Helical minibinder design against a DUF2087 domain-containing protein

A tryptophan stands on a helix at one edge of the binding site on this DUF2087 domain-containing protein. Beside it lie a largely hydrophobic helical surface and a proline-rich loop. All structures and binding effects described here are computed predictions, not measurements.

Target sequence: MDVEQNGAVAPDNAWKQVVASLADAGRLEVLARVVTEGPAEAVLSTDERRRLGPLLAAGVIVRDDGGFLRAAPERFAALLATAPTPRPTGPERFLVDGRLLRSPKRLRDRELVVRFLAAQVLPLEEPVTELTLTKRLAARAADPVSLRRAMVDAGLVHRTRDGAEYWRTVVTEFDDV

Starting binder, 69 residues: MSVEELRRRFREVLGRALRALVEVMEKAESYDPDDEESDEELRALRKKAEALLEEAEAIYEELERRRRR

Backbone model:
């Protein structure tokens, strides 16, 4: 049954119309000519004008007010933008609104977020109290005590024997140096 | 590279870009953001489509530049 009977092209079918408009070698050649020459519609052959219809309908080619044709490369990027965006590949993929709510399951991922958060809360070579460090981590993690311990266990953060001061000497990939 | 070679190259790259776009859109229909494998597959497909569209756009811009001369 014809999609036209359901009204205008639905958003979830727009990419199919674009792909179909260019599935023909002749229509792809018309697009290439438009890109190369920017012609007035009037100079196209009868066959080229016939092939133009689906390209205009898909929004791949547009007319200007003077009757000249232009390719609309923004159409393809706009279609790609409608697809889901995968999560970031960096440590932010484990955060909700900048906070670590639960520890990542894989050791590599846990180590990654530990380095990321250490760089955010503790400048290199700046000692702070246990209370201060824990307060900063609480703004960024649901379990700041466990995170602080993980930073010490990883060798990123050092502390005095009495635990009065904590500091970081190890540069991470997230530092601005 | 001649205008004729750029025109031929544009057709080839755009054809590949459209096939890559189809793969992204088809994966989007089954995409599960909570499944790491699904997420990795979509990332790879999107990166491929983006690279091909960028290449097609670069050719488009060069052809536009020559037309304006």
């Amino acid at each position: 049954m014809d999609v036209e009977q359901n009204g205008a092209v639905a958003p979830d079918n727009a990419w199919k119309q674009v792909v179909a408009s260019l599935a023909d070698a002749g229509r792809l050649e018309v697009l290439a000519r438009v890109v190369t020459e920017g012609p007035a519609e009037a100079v196209l052959s009868t066959d080229e004008r016939r092939r133009l219809g689906p390209l205009l309908a898909a929004g791949v080619i547009v007319r200007d007010d003077g009757g000249f044709l232009r390719a609309a490369p923004e159409r393809f990027a706009a279609l790609l933008a409608t697809a889901p965006t995968p999560r970031p590949t960096g440590p932010e993929r484990f955060l909700v609104d900048g906070r670590l709510l639960r520890s990542p399951k894989r050791l590599r991922d846990r180590e990654l977020v530990v380095r990321f958060l250490a760089a955010q809360v503790l400048p290199l070579e700046e000692p702070v109290t246990e209370l201060t460090l824990t307060k900063r981590l609480a703004a960024r993690a649901a379990d700041p005590v466990s995170l602080r311990r993980a930073m010490v266990d990883a060798g990123l953060v050092h502390r005095t024997r009495d635990g009065a001061e904590y500091w970081r000497t190890v540069v991470t990939e997230f530092d601005d140096v | 590279m001649s205008v004729e070679e750029l025109r031929r190259r544009f057709r080839e790259v755009l054809g590949r870009a459209l096939r890559a776009l189809v793969e992204v859109m088809e994966k989007a229909e089954s995409y599960d953001p909570d499944d790491e494998e699904s997420d990795e597959e979509l990332r790879a497909l999107r990166k491929k489509a983006e690279a091909l569209l960028e290449e097609a756009e670069a050719i488009y811009e060069e052809l536009e530049r020559r037309r304006r001369r």

The binder's first helix lays F10, L14, L18, L21, V22 and M25 across target residues including L31, F76, L79 and the tryptophan, W15. Its second helix runs back from the target's P84–T89 loop to V35. Each variant is made from, and compared with, the best design so far, called the reference. Mutations always refer to the binder.

V22W/E36Y is predicted to be very harmful. On the first helix, V22 rests against target W15 and V19, and tryptophan also reaches K16. On the second, Y36 trades a glancing contact with target R106 for packing on R93. The added contacts bring no net benefit, perhaps because tryptophan is too bulky here, and the starting design remains the reference.

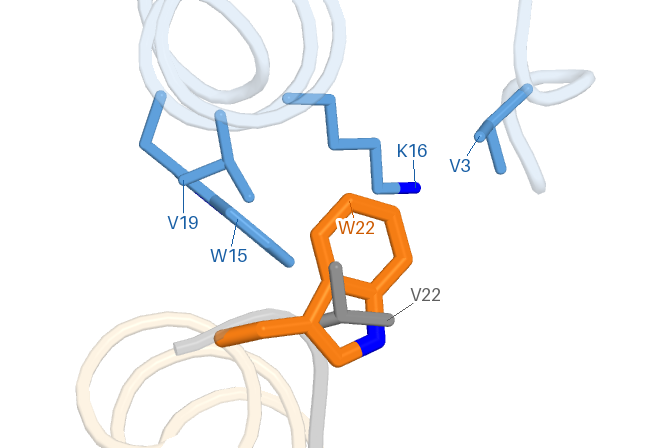
V22W beside target V3, W15, K16 and V19, with the old side chain gray, the new one orange and target residues blue. Throughout, dashed lines are the polar contacts of just the one model drawn; the text counts only contacts that most of the models share.

L42F/R43L is expected to hurt badly and is dropped. Both positions face the target loop from the second helix. F42 keeps target P84 but loses P86, while L43 keeps P86 but gives up T89 and a hydrogen bond to the R87 backbone. A looser hold on the loop may be responsible, through either mutation.

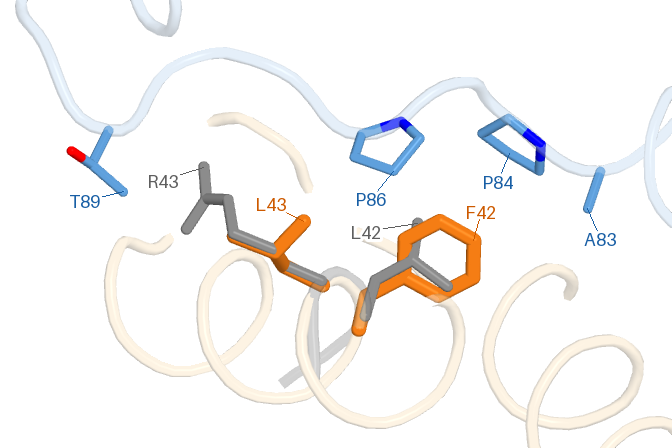
L42F/R43L near target A83, P84, P86 and T89, with the old binder laid onto the new pose.

L42Y/R46Y is predicted to be harmless but no improvement, so the reference stands. Y42 adds a hydrogen bond to the backbone of target P84. One turn along, Y46 still lies against the loop but lacks the arginine's bonds to the backbone of target L80, A83 and P84. Gain and loss may cancel.

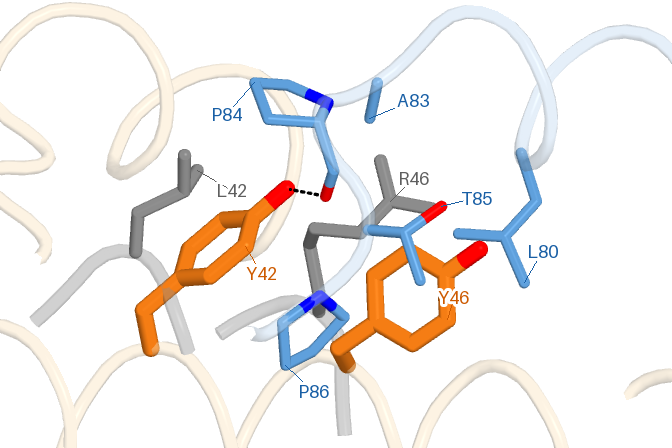
L42Y/R46Y with target L80 and A83 through P86.

R11A/P33E is expected to make little difference and is not kept. Alanine removes first-helix packing on target L28 and A32 and a salt bridge to E29, and binder R7 loses its salt bridges too. In the binder's connecting loop, position 33 only grazes target R87 either way. These first-helix charge pairs appear dispensable, although new packing elsewhere may compensate.

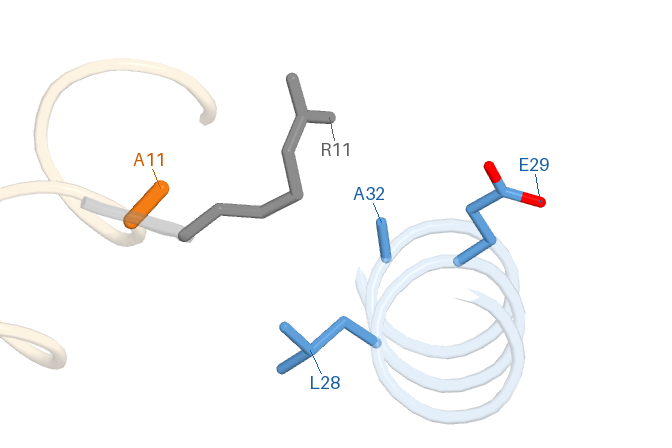
R11A opposite target L28, E29 and A32.

For M25I/Y31W, the predicted harm is large, and neither mutation is retained. In the reference, M25 fits among target W15, L79 and A83, while the binder's loop residue Y31 meets P84. The variant cannot be placed reliably on the target, so its contacts offer no explanation. A beta-branched isoleucine or a larger ring could each fit poorly.

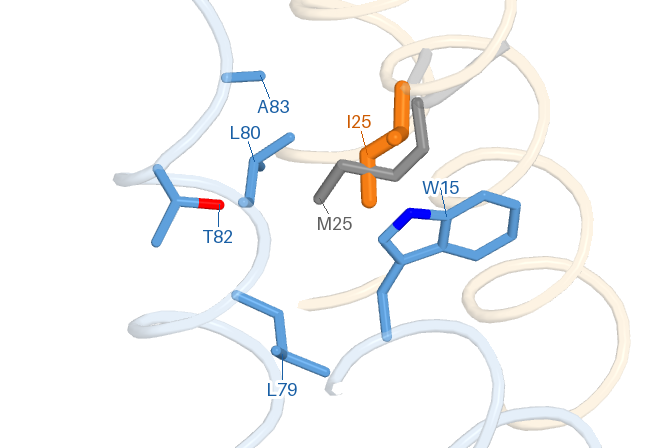
M25I among target W15, L79, L80, T82 and A83, with the variant laid onto the earlier design's pose.

R11L/E64Q is predicted to be helpful and becomes the reference. L11 keeps contact with target A32 while giving up L28 and the E29 salt bridge. Near the end of the second helix, where glutamate had no stable partner, Q64 hydrogen-bonds to the backbone of target V35. An amide can donate to a backbone carbonyl as a carboxylate cannot, and leucine suits a nonpolar neighbor, so either may contribute.

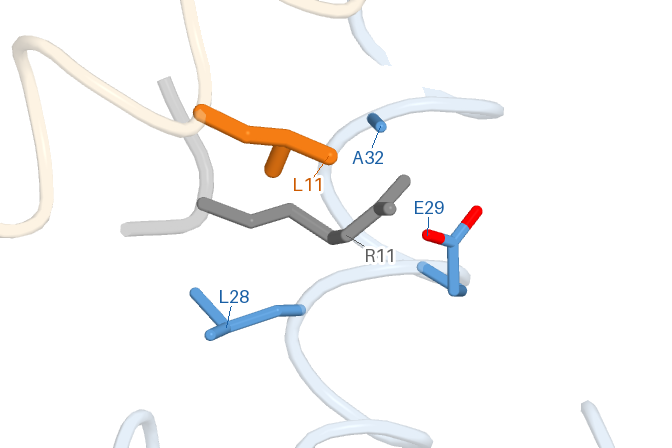
R11L with target L28, E29 and A32.

R43Q/R46E is expected to hurt severely and is discarded. Q43 retains only target P86, and E46 merely brushes the stretch whose backbone R46 bonded. Binder Y31 and L42 also lose proline contacts. A negative charge facing backbone carbonyls is a plausible cause, particularly as the earlier variant carrying neutral Y46 is tolerated.

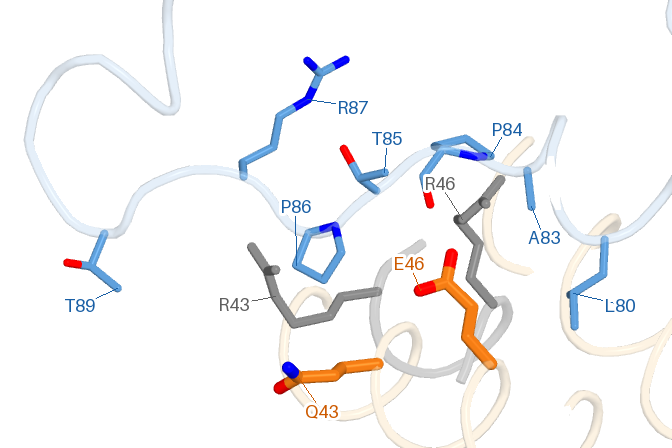
R43Q/R46E along target L80, A83 through R87, and T89.

L18A/L42Y is expected to help, and both mutations join the reference. Alanine largely withdraws from target L22 and F76 in the middle of the first helix. Y42 preserves the packing on target P84 and P86 and again bonds to the P84 backbone, this time with binder R46 intact. Aromatic rings sit well against prolines, but the smaller residue at 18 could also let the helix settle differently.

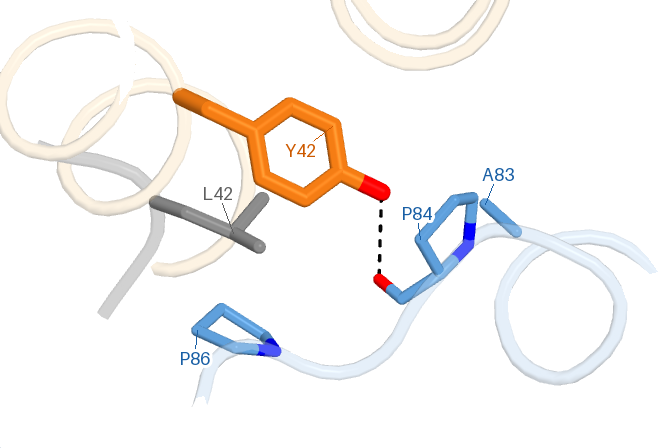
L42Y against target A83, P84 and P86.

With E36D/R67E, the predicted effect is neutral, leaving the reference unchanged. E36 sits near the like-charged target D109, whereas D36 forms a salt bridge with R108. At the far end of the second helix, E67 swaps contact with target E37 for a bond to the G38 backbone. The binder's D34 salt bridge and Q64 hydrogen bond disappear, possibly offsetting these gains.

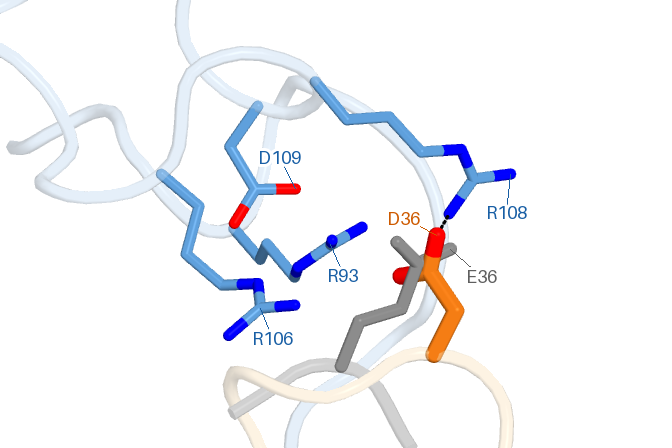
E36D near target R93, R106, R108 and D109.

V22F/E50F is predicted to be harmful and is set aside. F22 touches target V19 but no longer W15. On the second helix, F50 meets target L80 as glutamate did, while binder R46 loses its hold on that residue. Either disturbance could matter, though a second setback with an aromatic at 22 suggests that valine's size fits better.

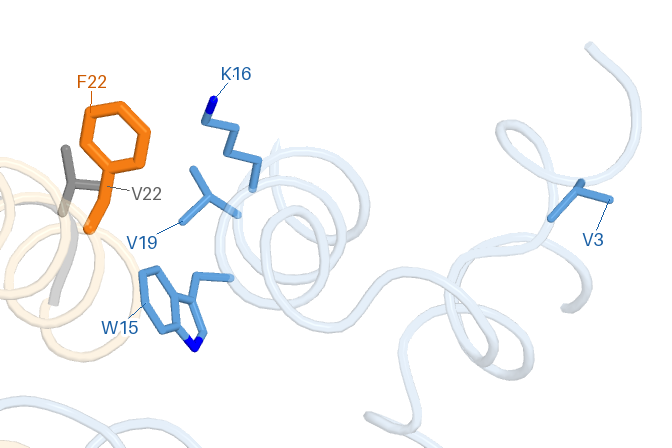
V22F beside target V3, W15, K16 and V19.

M25W/R43L is expected to hurt greatly, so the reference holds. W25 stays on target W15 and A83 but exchanges L79 for T82, and binder L21 loses L79 as well. Leucine's side chain at 43 cannot bond to the target R87 backbone. The large indole may displace neighboring packing, although its effect is not isolated.

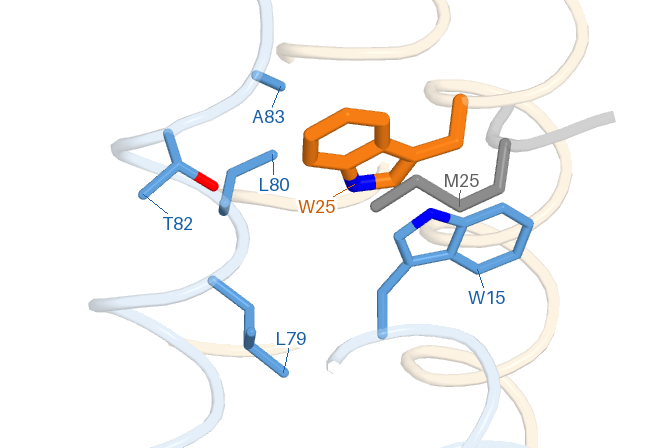
M25W among target W15, L79, L80, T82 and A83.

E36K/Q64E is predicted to be harmless, with no gain to carry forward. K36 removes the like-charge approach to target D109 but finds no lasting partner. E64 loses the bond to target V35 and only skims R70. Unless these effects cancel, the Q64 bond matters little, which hints that leucine supplies more of the benefit of R11L/E64Q.

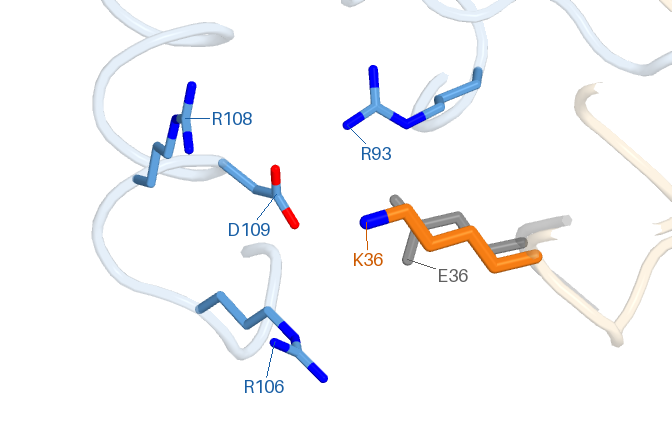
E36K near target R93, R106, R108 and D109.

L21K/R67N is predicted to be highly harmful and is not adopted. Binder L21 lies against target L79 and L80, and R67 against E37, but the variant has no dependable docked arrangement to compare. Placing a charge against leucines is the likelier problem, since an earlier variant replaces R67 without net cost.

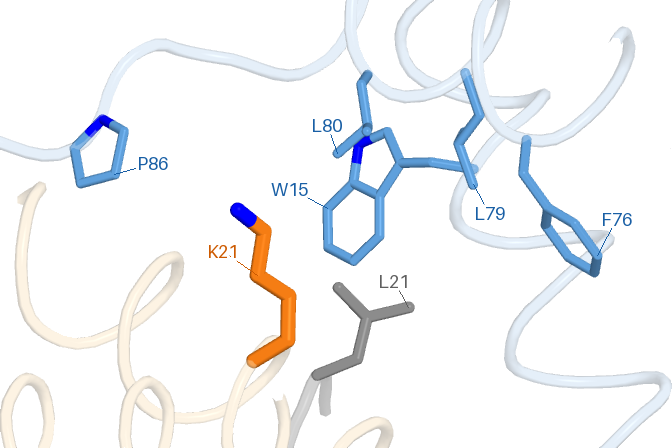
L21K with target W15, F76, L79, L80 and P86.

L14H/M25H is predicted to be helpful and gives a new reference. H14 keeps target F76 and adds L22. H25 sits among target W15, T82 and A83 and hydrogen-bonds to the L79 backbone. Between them, binder A17 and A18 now meet target F76, and binder R19 reaches target V19. Compact rings that can both pack and hydrogen-bond may seat the first helix more closely, though neither mutation is tested alone.

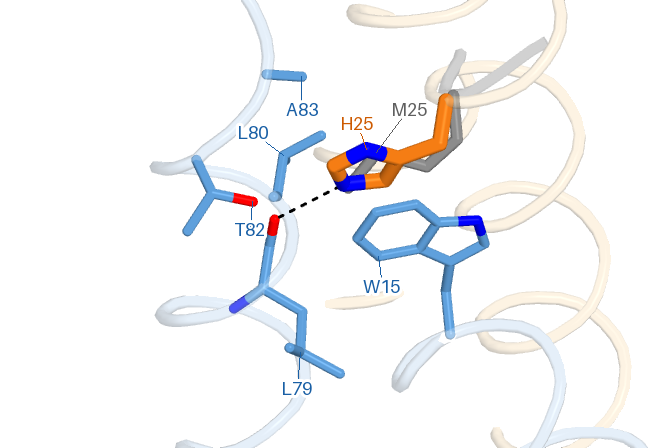
M25H among target W15, L79, L80, T82 and A83.

F10Y/R43Y is expected to hurt considerably and goes no further. Y10 holds target V35 but loses L31, while Y43 keeps P86 without the R87 backbone bond. Binder L21 also loses target W15. One reading is that the added hydroxyl at 10 is poorly accommodated in a hydrophobic patch.

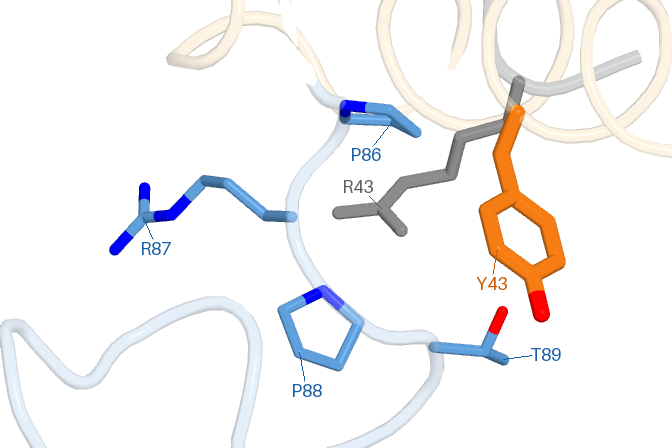
R43Y beside target P86, R87, P88 and T89.

R43Y/R46Y is expected neither to help nor to hurt, and the arginines stay. Their backbone hydrogen bonds vanish, but Y43 lies on target P86 and T89, and Y46 on L80 and P86. Ring packing can apparently stand in for those bonds. Tolerance of Y43 here also points toward F10Y as the trouble in the preceding variant, without proving it.

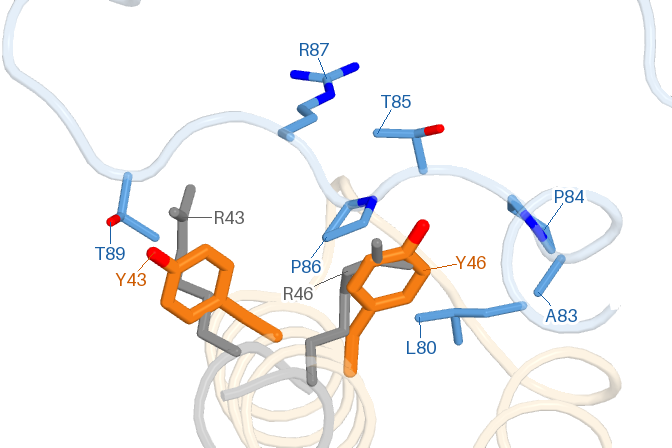
R43Y/R46Y along target L80, A83 through R87, and T89.

L11I/R69K is predicted to be very harmful, and the reference is retained. I11 keeps target A32 but shifts from L31 toward L28 and E29, and binder H14, A18 and R19 lose contacts farther along the helix. The terminal residue 69 has no consistent partner in either form. Isoleucine's beta branch may therefore be altering how the first helix sits.

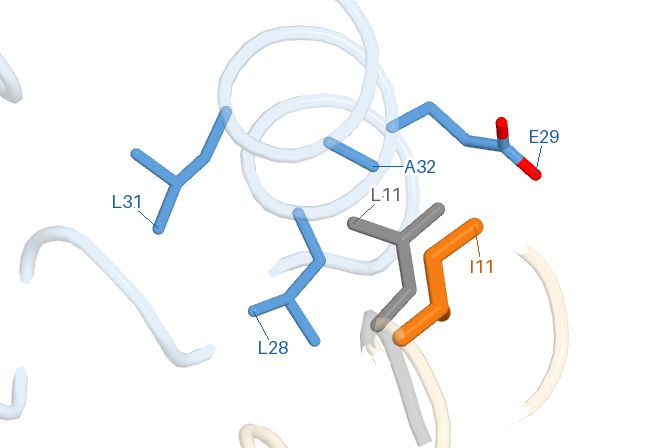
L11I opposite target L28, E29, L31 and A32.

D39H/R46Y is predicted to be harmless without improving on the reference. On the second helix, D39 hardly reaches target P86, whereas H39 contacts R87, T89 and R93 and bonds to the R87 backbone. Y46 again keeps its packing but forfeits the arginine's hydrogen bonds. The extra contacts at 39 yield no evident net gain.

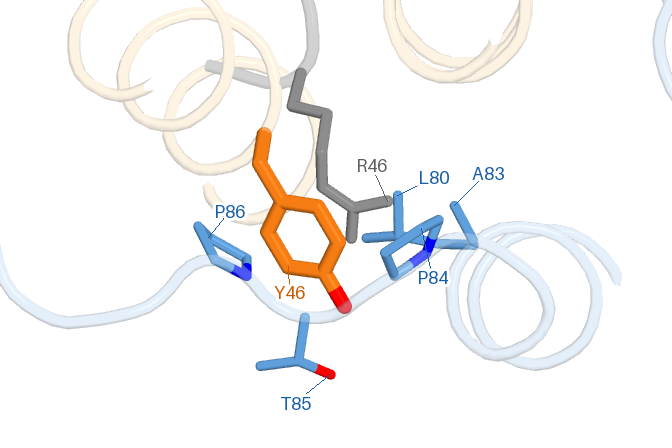
R46Y with target L80 and A83 through P86.

The best design overall carries R11L/L14H/L18A/M25H/L42Y/E64Q. It is predicted to be a far better binder than the starting design, and its interface is modelled with confidence.

Final binder: MSVEELRRRFLEVHGRAARALVEVHEKAESYDPDDEESDEEYRALRKKAEALLEEAEAIYEELQRRRRR

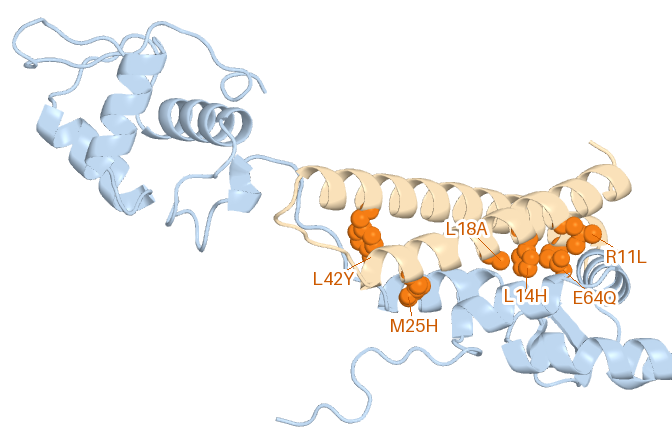
The final complex, with the target pale blue, the binder pale orange and side chains that differ from the start as orange spheres.

Against this target, the predictions favor a closely fitted first helix. That means binder F10 and L11 on the target patch of L31, A32 and V35, binder H14 and a small A18 over target F76, and nonpolar L21 with compact V22 beside target W15. Binder H25 completes that face by combining packing with a bond to the target L79 backbone. Along the proline-rich loop, the predictions favor binder Y42, with arginines at 43 and 46 to bond to the backbone. Tyrosine is tolerated at 46, or at 43 and 46 together. Binder Y60 covers target V35, A71 and P73 but is untested, while positions 36, 64 and 67 appear permissive.

Because the mutations come in pairs, the warnings are inferences. The predictions argue against large aromatics at binder 22, tryptophan at 25, isoleucine at 11 or 25, tyrosine at 10, lysine at 21, leucine at 43 and glutamate at 46. They favor side chains sized to the hydrophobic surface and hydrogen bonds to exposed backbone over extra bulk or peripheral salt bridges.